Q: The target is a SnoaL-like domain-containing protein from Bacillota.

Target sequence: METSLLPKVIQHFITAANKPDPDAYVNCFSEDAIVHDEGKEWAGKAAISKWSAGHHFSVHITLEPEQHKEHEGETIVAFKVDGDFDKTGLPDPLYLDFYFQLRDDKIKQLAIRLSTGWT

Starting antibody Fv, numbered sequentially along each chain: VH: QVQLVQSGAEVKKPGASVKVSCKASGYTFAKNNINWMRQAPGQGLEWMGWINPFFNLTKYADKFQGRVTFTLDTSISTAYMELSRLRSDDTAVYYCARKAPGPGGPLDYWGQGTLVTVSS VL: DVVMTQSPLSLPVTLGQPASISCRSSQSVLRSNGINALHWYLQKPGQSPQLLIYKASNRASGVPDRFSGSGSGTDFTLKISRVEAEDVGVYYCMQNFTHPYTFGQGTKLEIK

Co-folded model of the target and the binder:
């Protein structure tokens, strides 16, 4: 909701994700960045580009920021997620938590998990 | 054109495991759940569960919970069903099917079936 | 579990005559958005099942207009206005309103 309180690189990430702008999206990551998504890793910009094409852009994912917090050096954002994926058996609405670790105004690490609820 | 192509027939002994593949083509693999069914000789259809390829999430029918595992290889648009501790009454034709998107969508495309025979 | 009960289980029909198959669910399969999560499949001899009617009344692509589906909630009917030789096989209704997804016992249509 209050995206202006997020680090600038995360604001740019959200804008690129929703525009959509795949090049701007990947440029938010550092050269040595790692994405962790459900037990798999994508290391480096080339791998992250392929991951984002398959998991975000080809299925027209949208990310609506709902809440955020800082915890142990990570910025954690809860997104309401929609897209062209099969919604059978998923919560409605669907929330994913994005765990951002930042370095030098770039995303160094991103982990994505199904939201367990925020208190 | 949407197509699901399954691996060939298998003959197994009781206590073994079987892994059936289901290769999808003609659509974006991540967009649709893959459902698994089986049909014993001369019998009706039985739902075993589904896998969501986008989230790698599974639902198993209670009858098969603990014996069946669904997995994916998304790089080759392939779903797998593994059934362990096979018994003679697991002899059946096993089918994969794609679920059409949206609430209450049907199983719109089916694989050709894989006969698994369990005999001593 | 939702029990799907088909009637009849065996359906001998004269070529060119109508056929009707009933499917009854043990609880409603009508979703709150007005969609019946009820589908009909035909399994021809030696083949995998193929989608015939979805969401109670919609014909799948390539299905002749002699096939129609009707009903809502718990009572559903598949009709064939004029049976042809290619219609031989086993017809299944199926619900995916709730887990586990369940099929009727099947109706074997034969030409007499």
């Amino acid at each position: 909701m209050e995206t202006s309180l997020l680090p600038k690189v995360i604001q740019h990430f959200i804008t690129a994700a929703n525009k959509p702008d795949p090049d701007a999206y990947v440029n938010c990551f550092s050269e040595d960045a790692i994405v962790h998504d459900e037990g798999k890793e994508w290391a480096g910009k080339a791998a992250i580009s392929k991951w984002s094409a398959g998991h975000h852009f080809s299925v027209h994912i949208t990310l609506e920021p709902e809440q955020h917090k800082e915890h142990e050096g990570e910025t954690i954002v809860a997104f309401k997620v929609d897209g062209d994926f099969d919604k059978t058996g998923l919560p409605d609405p669907l929330y994913l938590d994005f765990y951002f670790q930042l370095r030098d105004d770039k995303i160094k690490q991103l982990a994505i998990r199904l939201s367990t609820g925020w208190t | 054109q949407v197509q699901l192509v399954q691996s060939g027939a298998e003959v197994k002994k009781p206590g073994a495991s079987v892994k059936v593949s289901c290769k999808a083509s003609g659509y974006t693999f991540a967009k649709n759940n893959i459902n698994w069914m089986r049909q014993a000789p001369g019998q009706g259809l039985e739902w075993m569960g589904w896998i969501n390829p986008f989230f790698n999430l599974t639902k198993y029918a209670d009858k098969f919970q603990g014996r069946v595992t669904f997995t994916l290889d998304t790089s080759i648009s392939t779903a797998y069903m593994e059934l362990s501790r096979l018994r003679s009454d697991d002899t059946a034709v096993y089918y994969c099917a794609r679920k059409a998107p949206g609430p209450g969508g049907p199983l719109d495309y089916w694989g050709q079936g894989t006969l698994v025979t369990v005999s001593s | 579990d939702v029990v799907m009960t088909q009637s009849p289980l065996s359906l001998p029909v004269t070529l060119g005559q109508p056929a009707s198959i009933s499917c009854r669910s043990s609880q409603s399969v009508l979703r709150s958005n007005g969609i019946n999560a009820l589908h009909w499949y035909l399994q021809k001899p030696g083949q995998s099942p193929q989608l015939l009617i979805y969401k109670a009344s919609n014909r799948a692509s390539g299905v002749p207009d002699r096939f129609s589906g009707s009903g809502s909630g718990t009572d559903f009917t598949l009709k064939i206005s004029r049976v042809e030789a290619e219609d031989v096989g086993v017809y299944y209704c199926m619900q995916n309103f709730t887990h586990p997804y369940t099929f009727g016992q099947g109706t074997k249509l034969e030409i007499k």

A: All structures here, and all verdicts on how a change affects binding, are computed rather than measured.

Q: The first trial is VH L57G, in CDR-H2. What happens?

A: It is predicted to be harmful. Glycine removes a hydrophobic side chain and may loosen the loop, but neither version has a dependable pose on the target, so the cause is uncertain.

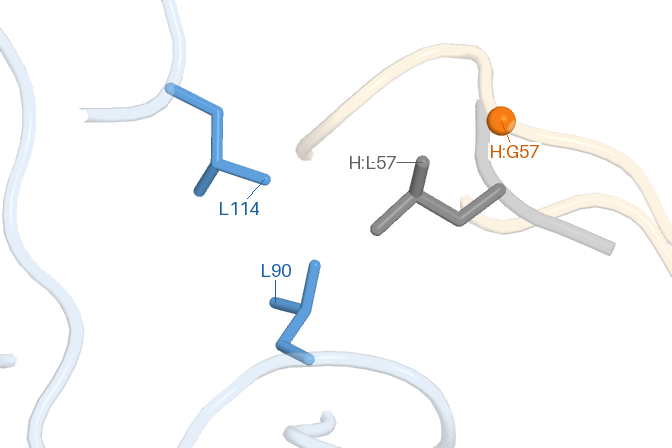
VH L57G is shown with the old side chain in gray, the new residue in orange, and target Leu90 and Leu114 in blue. Dashes in these pictures mark polar contacts in a single prediction; a bond that most other predictions lack is treated as absent in the text.

Q: What about VH W50M, also in CDR-H2?

A: The variant is a poorer predicted binder. A flexible chain replaces a broad aromatic ring, though the complex is too uncertain before and after to identify a lost contact.

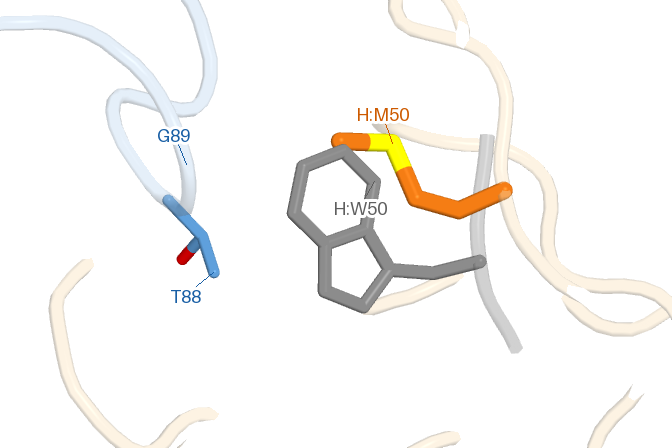
VH W50M is shown with target Thr88 and Gly89.

Q: How does VH L57F fare?

A: It is inferior by the score. Phenylalanine keeps the position hydrophobic while adding bulk, but the pose remains unresolved and offers no explanation.

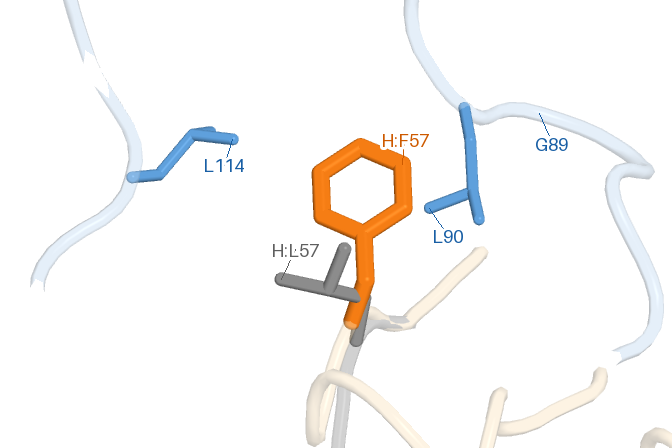
VH L57F is shown with target Gly89, Leu90 and Leu114.

Q: And VH N33R, in CDR-H1?

A: This replacement is predicted to diminish binding. A small neutral amide becomes a long, positively charged side chain, with no trustworthy contacts to compare.

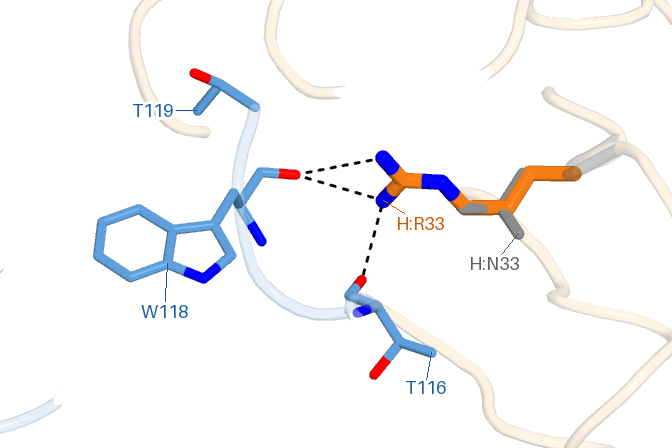
VH N33R is shown with target Thr116, Trp118 and Thr119, the old binder laid onto the new pose.

Q: What does VH T28I do in the same loop?

A: It is predicted to be neutral, so the starting design remains the parent. The variant can be placed on the target, with VH Ile28 grazing the helix at target Ser58 and Val59, but that light contact brings no clear advantage.

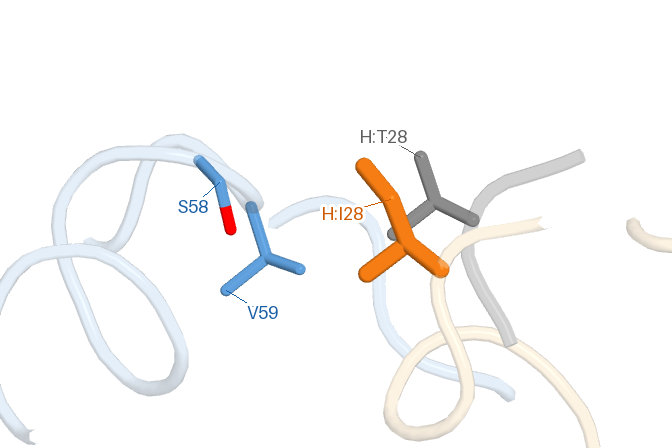
VH T28I is shown with target Ser58 and Val59.

Q: How does VH W50I compare with the parent?

A: It is predicted to be deleterious. There is no reliable pose to inspect, but together with methionine it suggests that hydrophobicity alone cannot stand in for tryptophan.

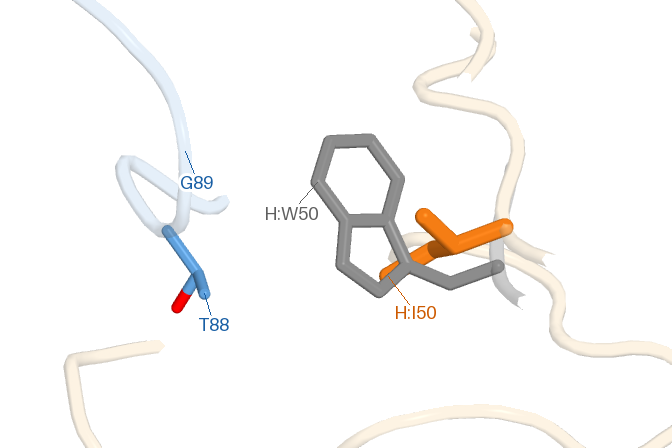
VH W50I is shown with target Thr88 and Gly89.

Q: And a small polar residue there, VH W50S?

A: Serine is also inferior by the score, again without a settled pose. All these replacements remove the aromatic ring, which may be what the position needs.

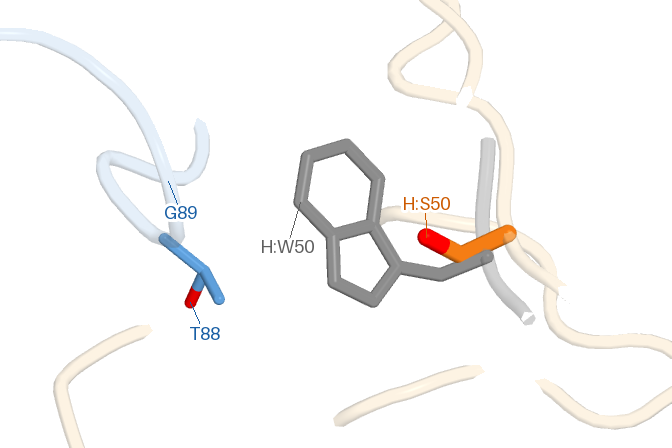
VH W50S is shown with target Thr88 and Gly89.

Q: What comes of VH N52E, in CDR-H2?

A: It is predicted to be harmful. Glutamate adds length and negative charge, but neither complex is certain enough to show which matters.

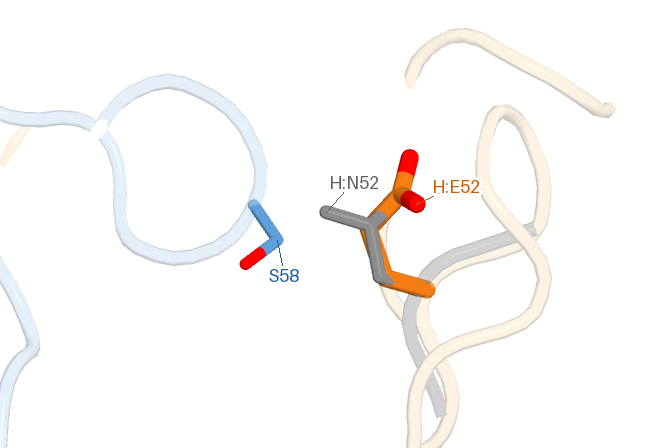
VH N52E is shown with target Ser58, the old binder laid onto the new pose.

Q: What about VH A30F, in CDR-H1?

A: It is predicted to boost binding, and this variant becomes the parent. Where the alanine version has no reliable placement, VH Phe30 lies against target Gly54 and His55, in a helix. Glycine has no side chain, so it plausibly leaves an open surface that a flat ring can cover.

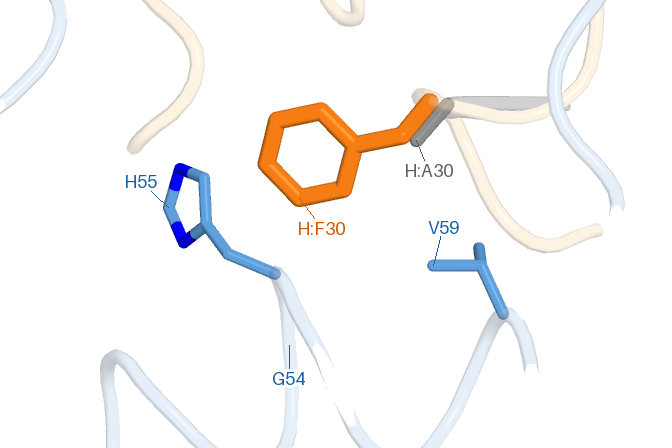
VH A30F is shown with target Gly54, His55 and Val59.

Q: On that parent, how does VH W50Y do?

A: It is predicted to be harmless but is not carried forward. VH Trp50 now rests on target Thr88 and Gly89, while tyrosine keeps only the Thr88 contact. This fits a preference for an aromatic ring, although the other replacements here have a different parent.

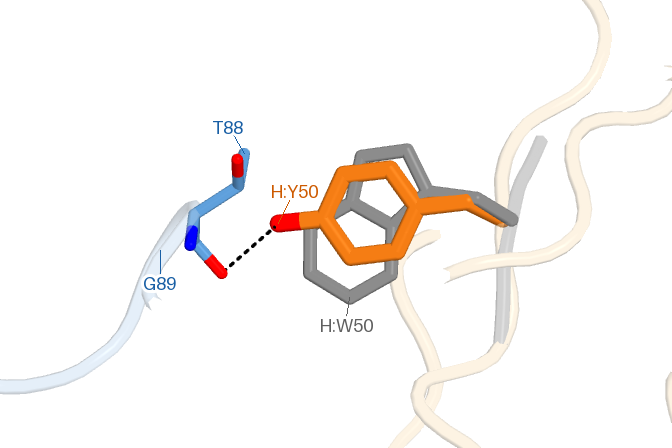
VH W50Y is shown with target Thr88 and Gly89.

Q: And VH N56V, in CDR-H2?

A: The prediction is neutral, and the parent stays. Asparagine and valine each just brush target Glu38, suggesting that this position contributes little.

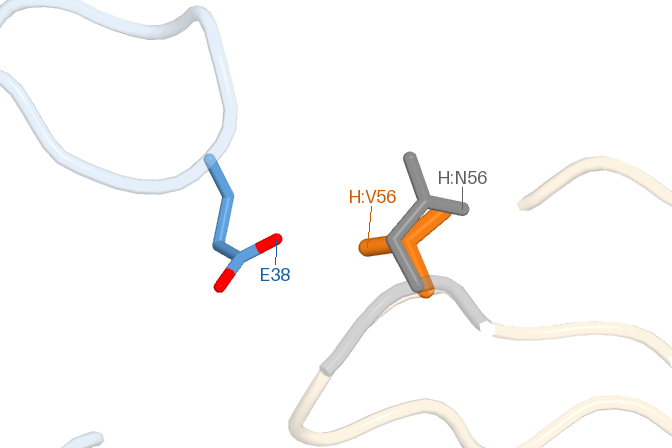
VH N56V is shown with target Glu38.

Q: What does VH L57M change?

A: By the score it is about level with the parent, so leucine stays. VH Leu57 only skims target Leu90, whereas methionine settles against it. The closer contact yields no evident gain.

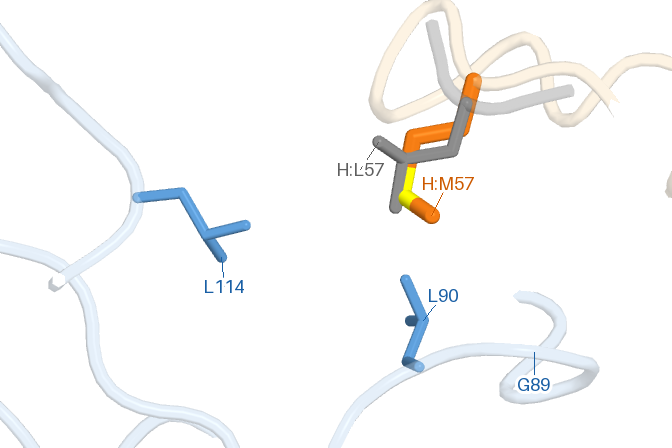
VH L57M is shown with target Gly89, Leu90 and Leu114.

Q: VH F55Y adds a hydroxyl in CDR-H2. What is the result?

A: The variant is a poorer predicted binder. VH Phe55 nestles among target Phe85, Leu90, Leu94 and Leu96, a hydrophobic patch of loop and strand residues. With tyrosine the pose becomes uncertain, perhaps because burying a hydroxyl there without a hydrogen-bond partner is costly.

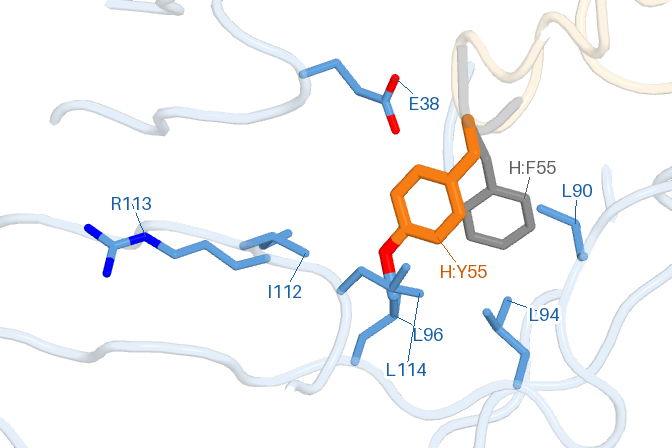
VH F55Y is shown with target residues including Leu90, Leu94 and Leu96.

Q: How about VH P101L, in CDR-H3?

A: It is predicted to be beneficial and joins Phe30 in the parent. VH Pro101 makes only glancing contact with target Asp86, while leucine presses against both Phe85 and Asp86. Its longer hydrophobic side chain probably covers this target loop better, though freeing the backbone from proline could also contribute.

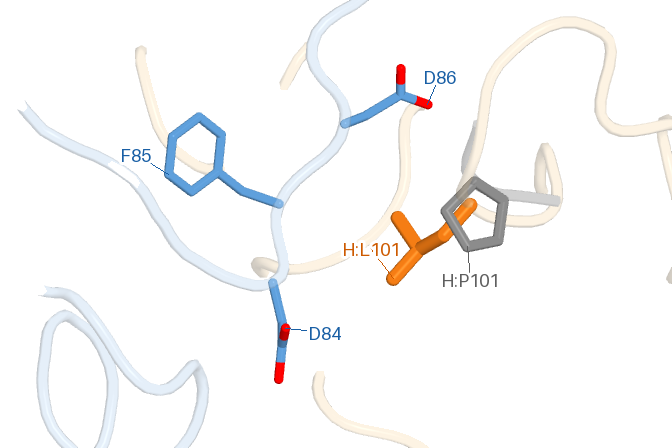
VH P101L is shown with target Asp84, Phe85 and Asp86.

Q: What does VH N33R do in this parent?

A: It is predicted to be strongly deleterious. VH Asn33 sits against target Asp86 and hydrogen-bonds to it through the backbone, whereas the arginine variant has no dependable pose. A positive charge might seem suited to an aspartate, but arginine is probably too large for this spot.

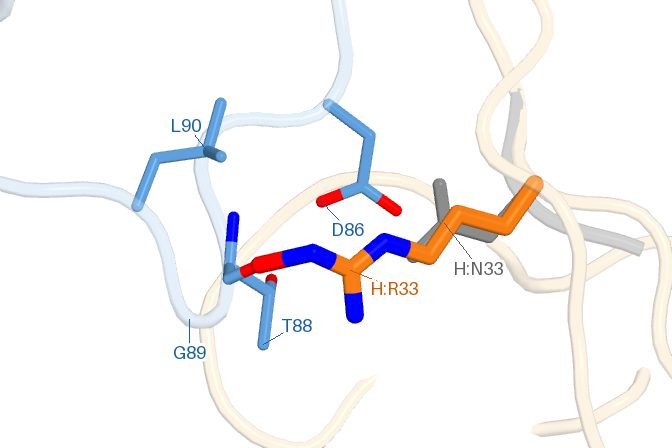
VH N33R is shown with target Asp86, Thr88, Gly89 and Leu90.

Q: And VH L57I?

A: It is predicted to be neutral, leaving the parent unchanged. Isoleucine keeps leucine's faint contact with target Leu90 and adds an equally faint one with Leu114, apparently too little to matter.

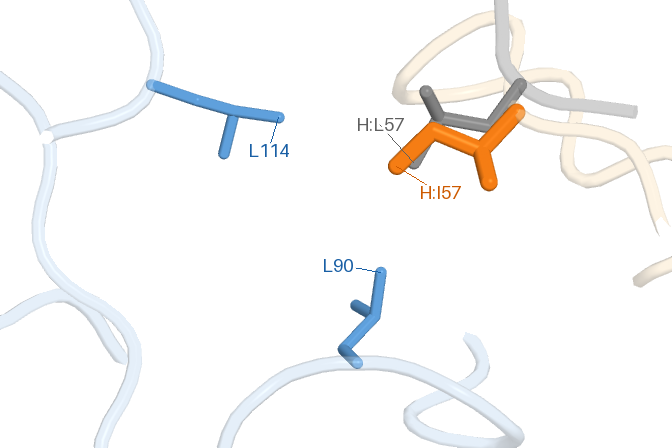
VH L57I is shown with target Leu90 and Leu114.

Q: What happens with VH F54L, in CDR-H2?

A: The variant is far superior by the score and becomes the parent. VH Phe54 lies against target Val59, Ile61 and Phe85; leucine keeps Val59 and Phe85 and trades Ile61 for His55. The smaller branched side chain may fit better between helix and loop. Elsewhere, the backbone hydrogen bond from VH Asn33 to target Asp86 is lost, so the contacts do not fully explain the size of the gain.

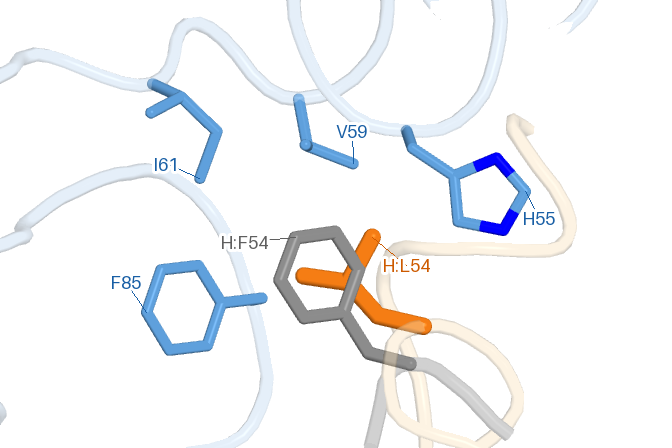
VH F54L is shown with target His55, Val59, Ile61 and Phe85.

Q: Which design ranks highest overall?

A: The one carrying VH A30F, F54L and P101L, a far better predicted binder than the start, with a confidently modelled interface.

Its sequence: VH: QVQLVQSGAEVKKPGASVKVSCKASGYTFFKNNINWMRQAPGQGLEWMGWINPLFNLTKYADKFQGRVTFTLDTSISTAYMELSRLRSDDTAVYYCARKALGPGGPLDYWGQGTLVTVSS VL: DVVMTQSPLSLPVTLGQPASISCRSSQSVLRSNGINALHWYLQKPGQSPQLLIYKASNRASGVPDRFSGSGSGTDFTLKISRVEAEDVGVYYCMQNFTHPYTFGQGTKLEIK

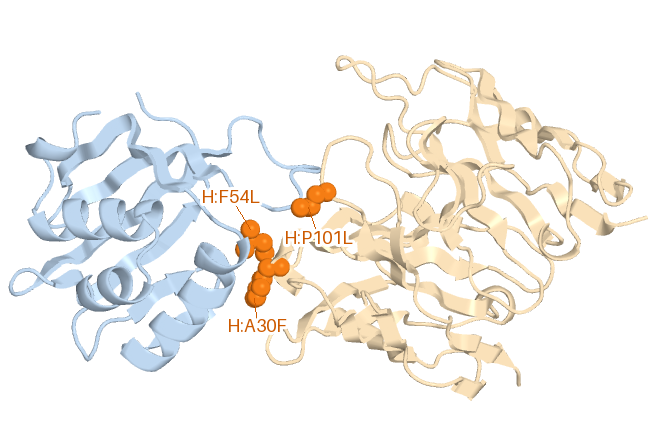
The whole final complex is shown with the target in pale blue, the binder in pale orange, and side chains that differ from the start as orange spheres.

Q: What does this target want from a binder?

A: The predictions favor an interface carried by VH, with well-fitted hydrophobic side chains beside a polar cluster. Along the target helix, they favor an aromatic ring at VH 30 over Gly54 and His55, and leucine rather than phenylalanine at VH 54, reaching His55, Val59 and the loop residue Phe85. VH Leu101 also covers target Phe85, and VH Phe55 meets it together with Leu90 and Leu94. An aromatic residue at VH 50 suits the target loop at Thr88.

The polar cluster centers on target Asp86. In the final model it forms a salt bridge with VH Lys99 and lies against VH Asn33, while its backbone hydrogen-bonds with VH Asn52 and the backbone of VH Lys31. The case for those lysines rests on contacts alone, since no trial replaces them.

There is more freedom at VH 28, which tolerates isoleucine, VH 56, which tolerates valine, and VH 57, where leucine, methionine and isoleucine rank alike. The predictions disfavor arginine at VH 33 and tyrosine at VH 55. At least in the starting design, they also disfavor glutamate at VH 52, glycine or phenylalanine at VH 57, and loss of the ring at VH 50.